# Swaps in a nanobody against a Lentinula lateritia protein

The target is the nucleoplasmin-like domain-containing protein of Lentinula lateritia, possibly one domain of it.

Target sequence: MTTGTRFLKLRPGESETISFKECFFLFAASIEPGPAAFFDSTAILKIHAVQHNDKGFQVLVPLTVCRFRPEETETIRLNLKVGEGQKLTFKVTGTHAVSITGWIQ

Starting nanobody (VHH), numbered sequentially along the chain: QVQLQESGGGLVQAGGSLRLSCAASGRTFGVKMYGWFRKAPGKEREFVAAIFWRSGNTYYADSVKGRFAFSRDNAKNTVYLQMNSLKPEDTAVYYCVALAIYYDSGGKRERYNYWGQGTQVTVSS

All structures here are predictions, and every binding outcome is computed from them rather than measured.

## Step 1: N57I/L99S

N57I/L99S leaves predicted affinity about the same. The nanobody gains a hydrophobic side chain in CDR2 and loses one in CDR3. Neither the starting design nor this variant docks convincingly, so no contacts can be assigned. The starting design remains the current lead.

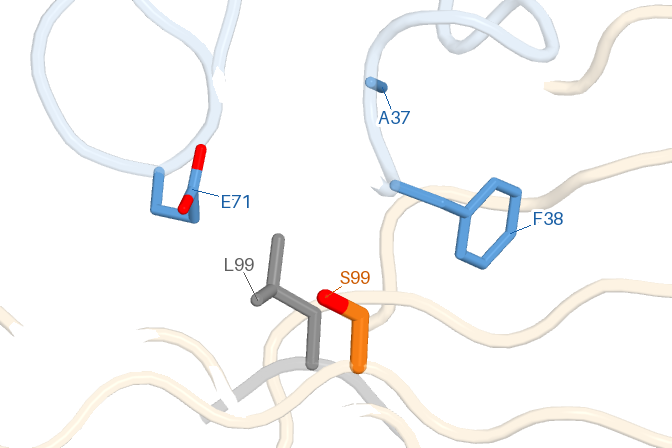
L99S near target A37, F38 and E71, with the old side chain gray, the new one orange and target residues blue. The close-ups each come from a single predicted structure, whose polar contacts are dashed; the discussion ignores those that don't recur across predictions.

## Step 2: F52M/R111M

Computed binding goes down with F52M/R111M. Flexible methionines replace an aromatic ring in CDR2 and a positive charge in CDR3. Without a reliable pose, the loss cannot be traced to either, and both are dropped.

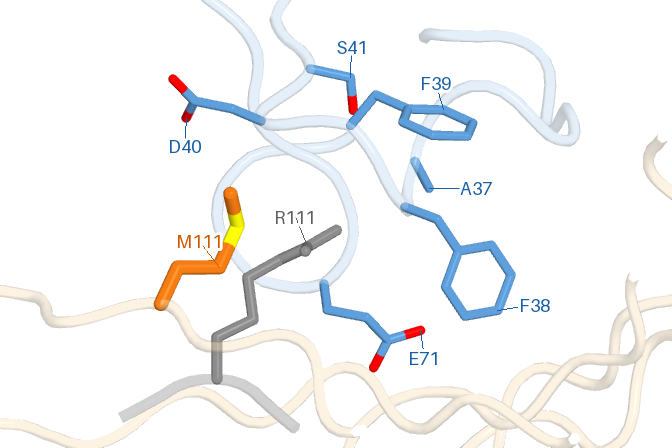
R111M beside target A37, F38, F39, D40, S41 and E71.

## Step 3: I51K/V97L

I51K/V97L is predicted to be damaging. It puts a charge at a hydrophobic CDR2 position and enlarges a side chain at the base of CDR3. Either might disturb loop packing, but the docking is too uncertain to tell.

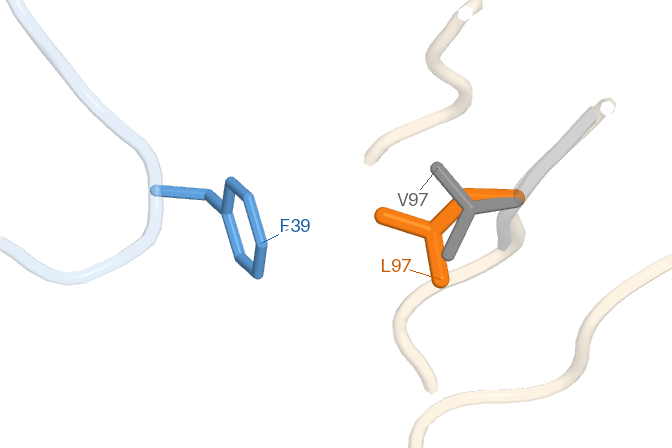
V97L near target F39, with the old binder laid onto the new pose.

## Step 4: Y103D/N113K

With Y103D/N113K, predicted affinity is lower. CDR3 trades an aromatic ring and a neutral amide for two opposite charges. No dependable contacts account for the decline, and the current lead stands.

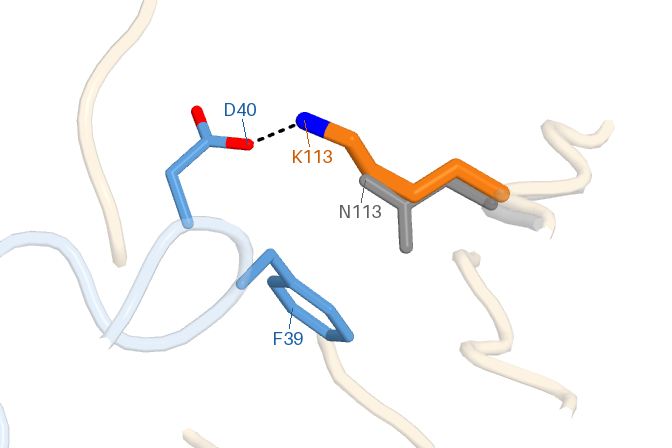
N113K near target F39 and D40, with the old binder superposed on the new pose.

## Step 5: L99H

L99H is expected to reduce affinity. As a lone swap, it shows that the predictions prefer leucine to the more polar histidine ring at this CDR3 position. The pose remains unresolved, and serine was tolerated here alongside N57I, so polarity alone is a doubtful explanation.

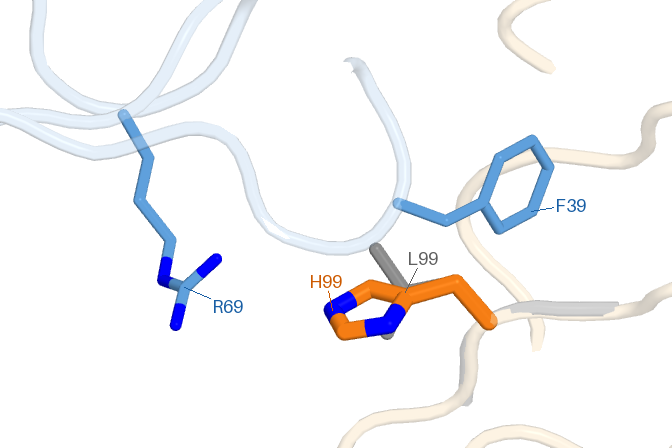
L99H near target F39 and R69, with the old binder overlaid on the new pose.

## Step 6: R111I

Computed binding goes down with R111I. Replacing this CDR3 arginine with a branched hydrophobic residue removes both charge and reach. The unsettled pose does not reveal which matters, and arginine stays in the current lead.

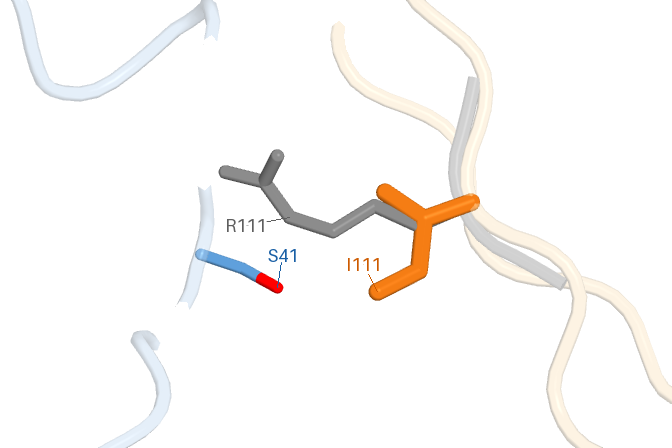
R111I near target S41, with the old binder laid onto the new pose.

## Step 7: G35F/L99N

G35F/L99N lowers predicted affinity. A large ring replaces glycine at the end of CDR1, and an amide replaces the CDR3 leucine. Crowding or lost hydrophobic surface could be responsible, though no trustworthy complex supports either idea.

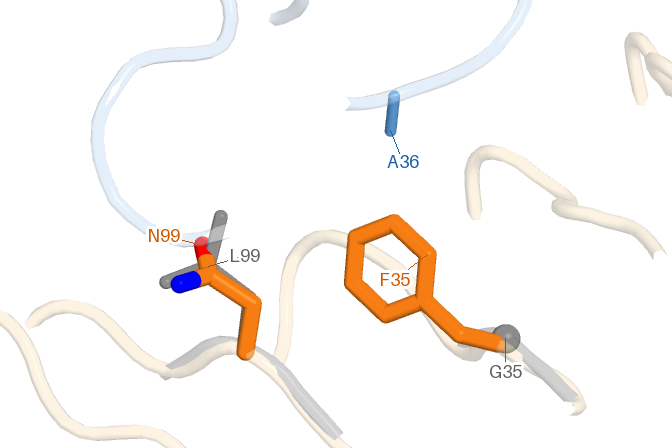
G35F/L99N near target A36, with the old binder superposed on the new pose.

## Step 8: F52D/L99D

F52D/L99D is predicted to be damaging. Hydrophobic side chains in CDR2 and CDR3 both become carboxylates, which are costly to bury. That is only a possible cause, since the nanobody still has no defined placement.

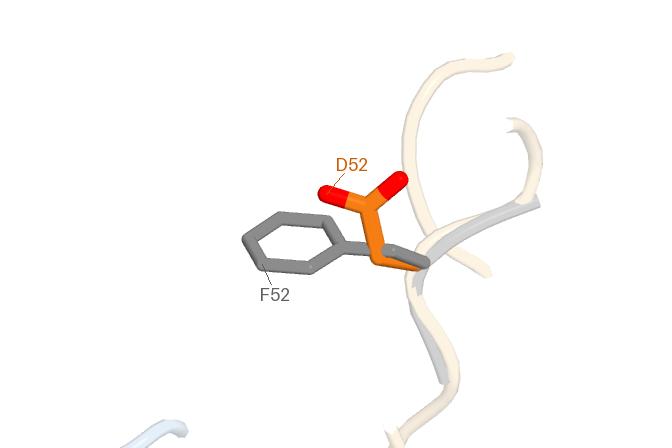
F52D, with the old binder overlaid on the new pose and no target residue close enough to draw.

## Step 9: K32N/M33L

K32N/M33L is predicted to be tolerated, with no clear change in either direction. CDR1 loses a positive charge and exchanges one hydrophobic side chain for another. The docking stays uncertain, and the pair is not carried forward.

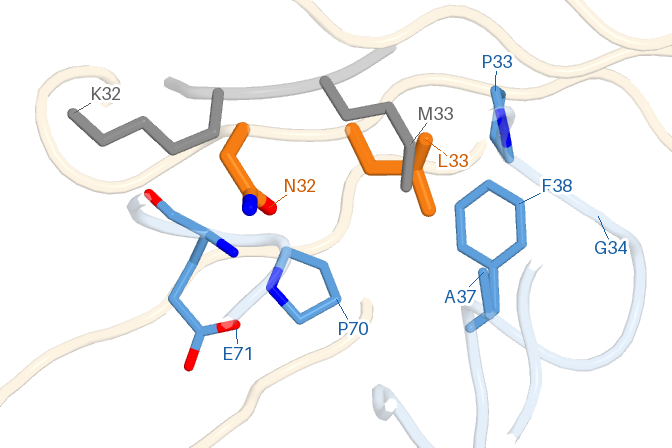
K32N/M33L near target P33, G34, A37, F38, P70 and E71.

## Step 10: G35P/R54Y

Predicted affinity is lower for G35P/R54Y. Proline restricts the backbone at the end of CDR1 and removes its hydrogen-bond donor, while tyrosine replaces a CDR2 charge. No credible interface is available to separate these effects.

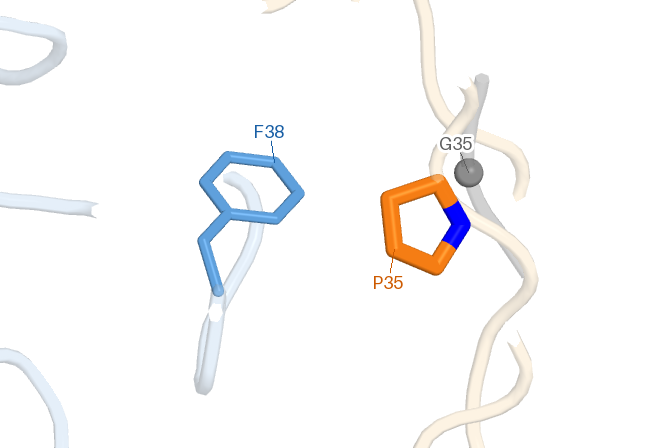
G35P near target F38, with the old binder laid onto the new pose.

## Step 11: V97A/Y103L

V97A/Y103L is expected to reduce affinity. Both CDR3 side chains shrink, and position 103 loses its hydroxyl. Like the earlier pairs that alter these positions, this one yields no firm contacts to explain its result.

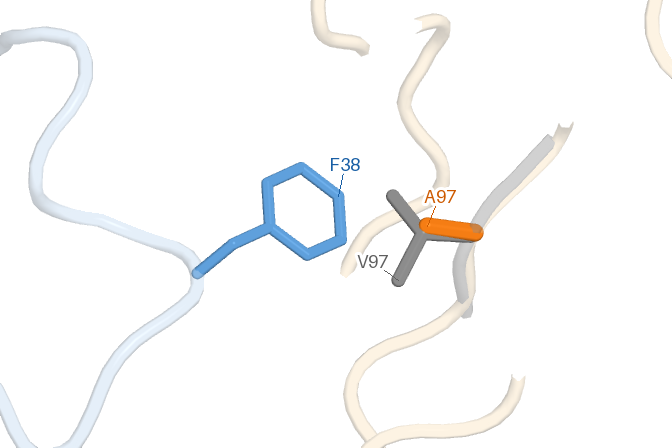
V97A near target F38, with the old binder superposed on the new pose.

## Step 12: T58F

T58F leaves computed binding essentially unchanged. This CDR2 position seems to accept a much larger, aromatic side chain, but the pose is still ambiguous and the swap is not kept.

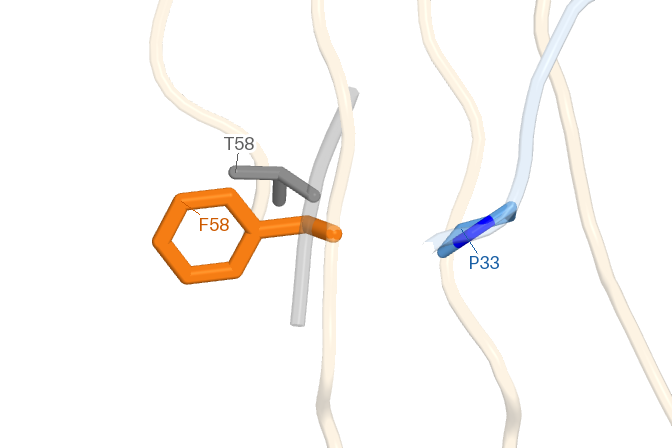
T58F near target P33.

## Step 13: I101Y/N113V

Computed binding goes down with I101Y/N113V. CDR3 gains a bulky phenol at one position and loses a hydrogen-bonding amide at another. The model cannot place the variant reliably, leaving the cause open.

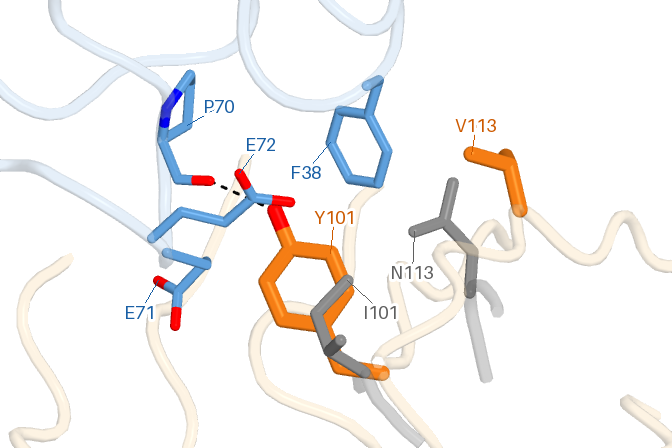
I101Y/N113V near target F38, P70, E71 and E72.

## Step 14: G35T/Y59K

G35T/Y59K is predicted to be damaging. Threonine adds a branched side chain in CDR1, and lysine replaces a CDR2 ring. No secure contacts explain the loss, and the starting design is still the current lead.

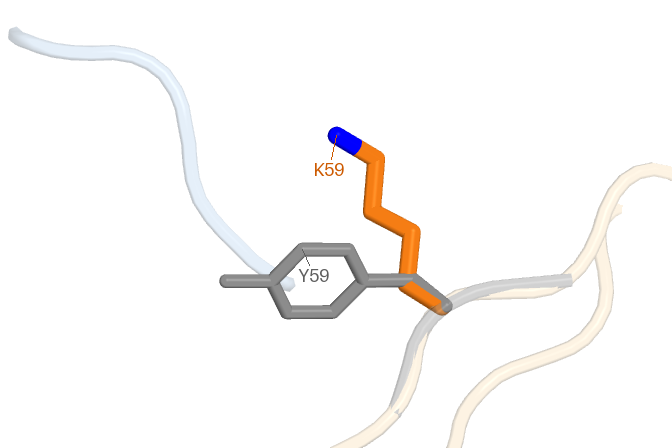
Y59K, with the old binder overlaid on the new pose and no target residue within drawing range.

## Step 15: K32P/M33L

Predicted affinity is higher with K32P/M33L, which becomes the current lead. A defined pose now emerges: nanobody P32 rests against target E71, and nanobody L33 meets target A37 and F38, a hydrophobic helical surface that suits leucine.

Step 9 paired the same leucine with asparagine at position 32 and brought no gain, so proline makes the difference between these two variants. Its rigid ring may hold CDR1 in a shape that fits the target.

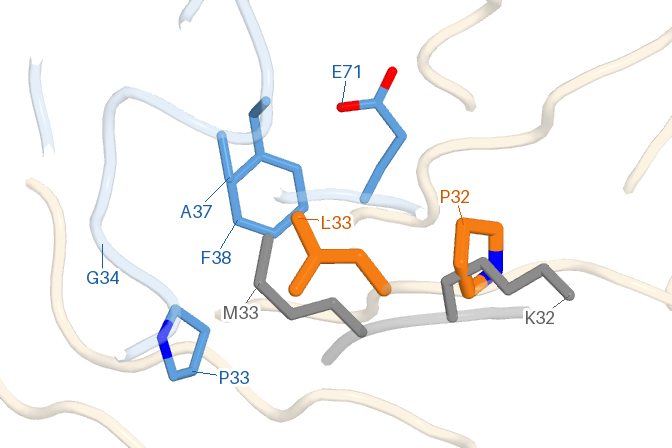
K32P/M33L beside target P33, G34, A37, F38 and E71.

## Step 16: Y34F/G35Y

Y34F/G35Y is expected to reduce affinity sharply. In the current lead, these two CDR1 residues only graze target F38. Once one loses its hydroxyl and the other gains a large ring, the pose is no longer reliable.

Every variant replacing nanobody G35, whether with phenylalanine, proline, threonine or tyrosine, has fared worse, suggesting little room for a side chain there. Each carried a second swap, however, so this remains an inference. The pair is discarded.

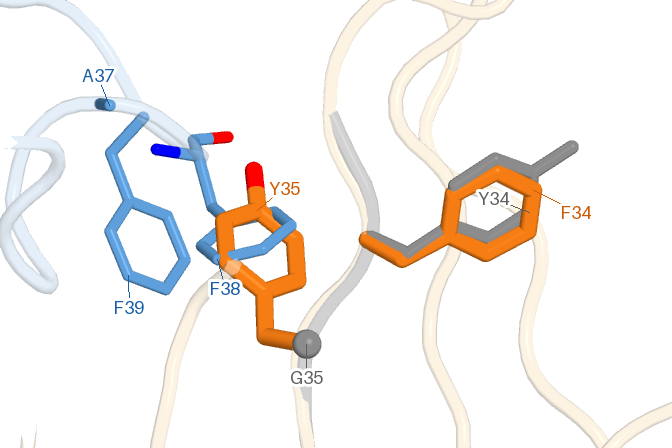
Y34F/G35Y near target A37, F38 and F39, with the variant laid onto the earlier design's pose.

## Step 17: R111M

With R111M, computed binding goes up by a large margin, and the variant becomes the current lead. The CDR3 arginine hydrogen-bonds to the backbone of target A37 and F39 and forms a salt bridge with target E71. Methionine gives these up and lies against target D40 and S41. Elsewhere, nanobody P32 gains contact with target P70, nanobody L33 with target P33, and nanobody F52 with target H96.

A flexible, uncharged side chain may let the whole nanobody settle more closely, outweighing the lost polar bonds. The benefit appears to depend on context or side-chain shape: on the starting design, both R111I and F52M/R111M lowered predicted affinity.

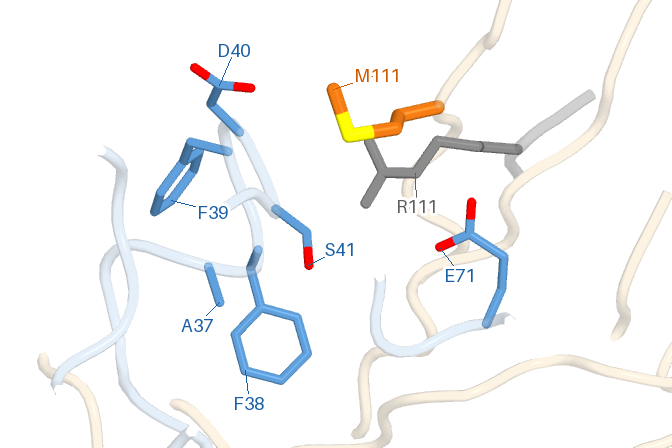
R111M beside target A37, F38, F39, D40, S41 and E71.

## Step 18: F52N

Predicted affinity is far lower with F52N. The CDR2 phenylalanine nestles among target I31, E32, P33, P70, E74 and H96, whereas asparagine offers only a hydrogen bond to target E71. The pose shifts, separating nanobody P32 from target P70 and nanobody L33 from target P33 and A37.

Nanobody R109 gains salt bridges to target D40 and E72 and a hydrogen bond to the backbone of target P70, but these do not compensate. The broad ring probably anchors the interface, consistent with the declines in pairs containing F52M or F52D. Phenylalanine is retained.

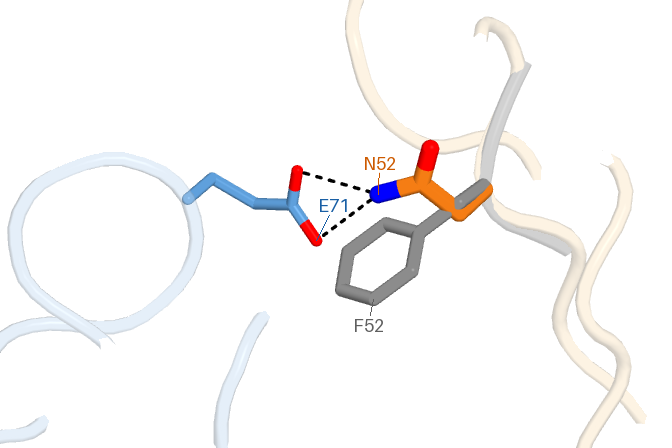
F52N beside target E71, with the old binder superposed on the new pose.

## Step 19: F29S/L33M

F29S/L33M is predicted to be strongly advantageous and becomes the current lead. Both swaps lie in CDR1. Position 29 has no persistent target contact as either phenylalanine or serine, and the restored methionine touches target P33, A37 and F38 just as leucine does.

The contacts therefore do not explain the gain. Methionine might fit the patch more closely, or serine might alter the loop's shape, but neither swap is tested alone.

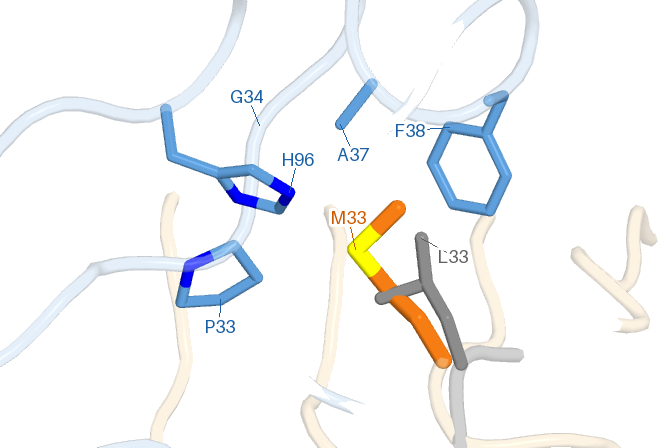
L33M beside target P33, G34, A37, F38 and H96.

## The resulting design

The best design overall comes from step 19 and differs from the start by F29S/K32P/R111M, with position 33 back to methionine. Its predicted affinity is far higher than that of the start, and its interface is modelled with confidence.

Final sequence: QVQLQESGGGLVQAGGSLRLSCAASGRTSGVPMYGWFRKAPGKEREFVAAIFWRSGNTYYADSVKGRFAFSRDNAKNTVYLQMNSLKPEDTAVYYCVALAIYYDSGGKREMYNYWGQGTQVTVSS

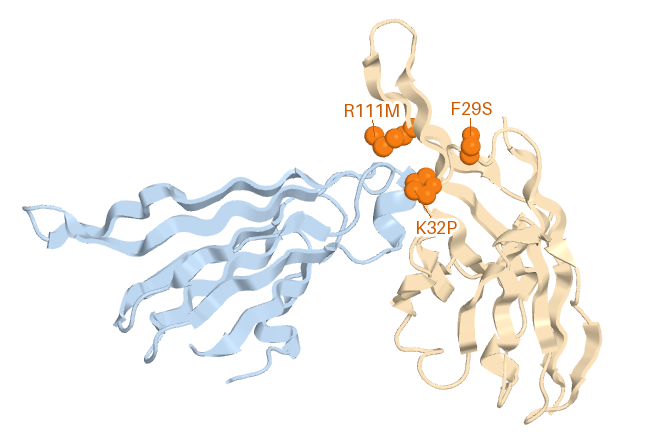
The whole final complex, with the target pale blue, the binder pale orange and side chains that differ from the start as orange spheres.

## What this target wants from a binder

The predictions favor hydrophobic coverage of target P33 and the helical residues P35, A37, F38 and F39. Target F38 is central, surrounded by nanobody M33, A50, V97, L99 and framework F37, with nanobody N113 hydrogen-bonding to its backbone. Nanobody F47 and Y59 cover target P35, while nanobody F37 and W115 meet target F39.

Single swaps give the clearest support for an aromatic ring at nanobody position 52, between target P33, P70 and H96, and for methionine at position 111, against target D40 and S41. The latter gain appears with proline already at nanobody position 32, which ends up against target P70 and E71. Nanobody S29 and M33 are favored as a pair.

The target's charged loop takes mostly polar partners in the model. Nanobody R54 hydrogen-bonds to the backbone of target E71 and E72, nanobody S55 to target E74, and nanobody Y103 to target R69 and E71. Nanobody I101 leans on target E71, and nanobody R109 forms a salt bridge with that glutamate despite lying near the like-charged target R69. None of these contacts is tested in isolation.

The predictions disfavor a small polar residue at nanobody position 52, histidine at 99 and, less certainly, any replacement of glycine at 35. They also argue against trading close packing for salt bridges, which accompany the poorer design in both steps 17 and 18.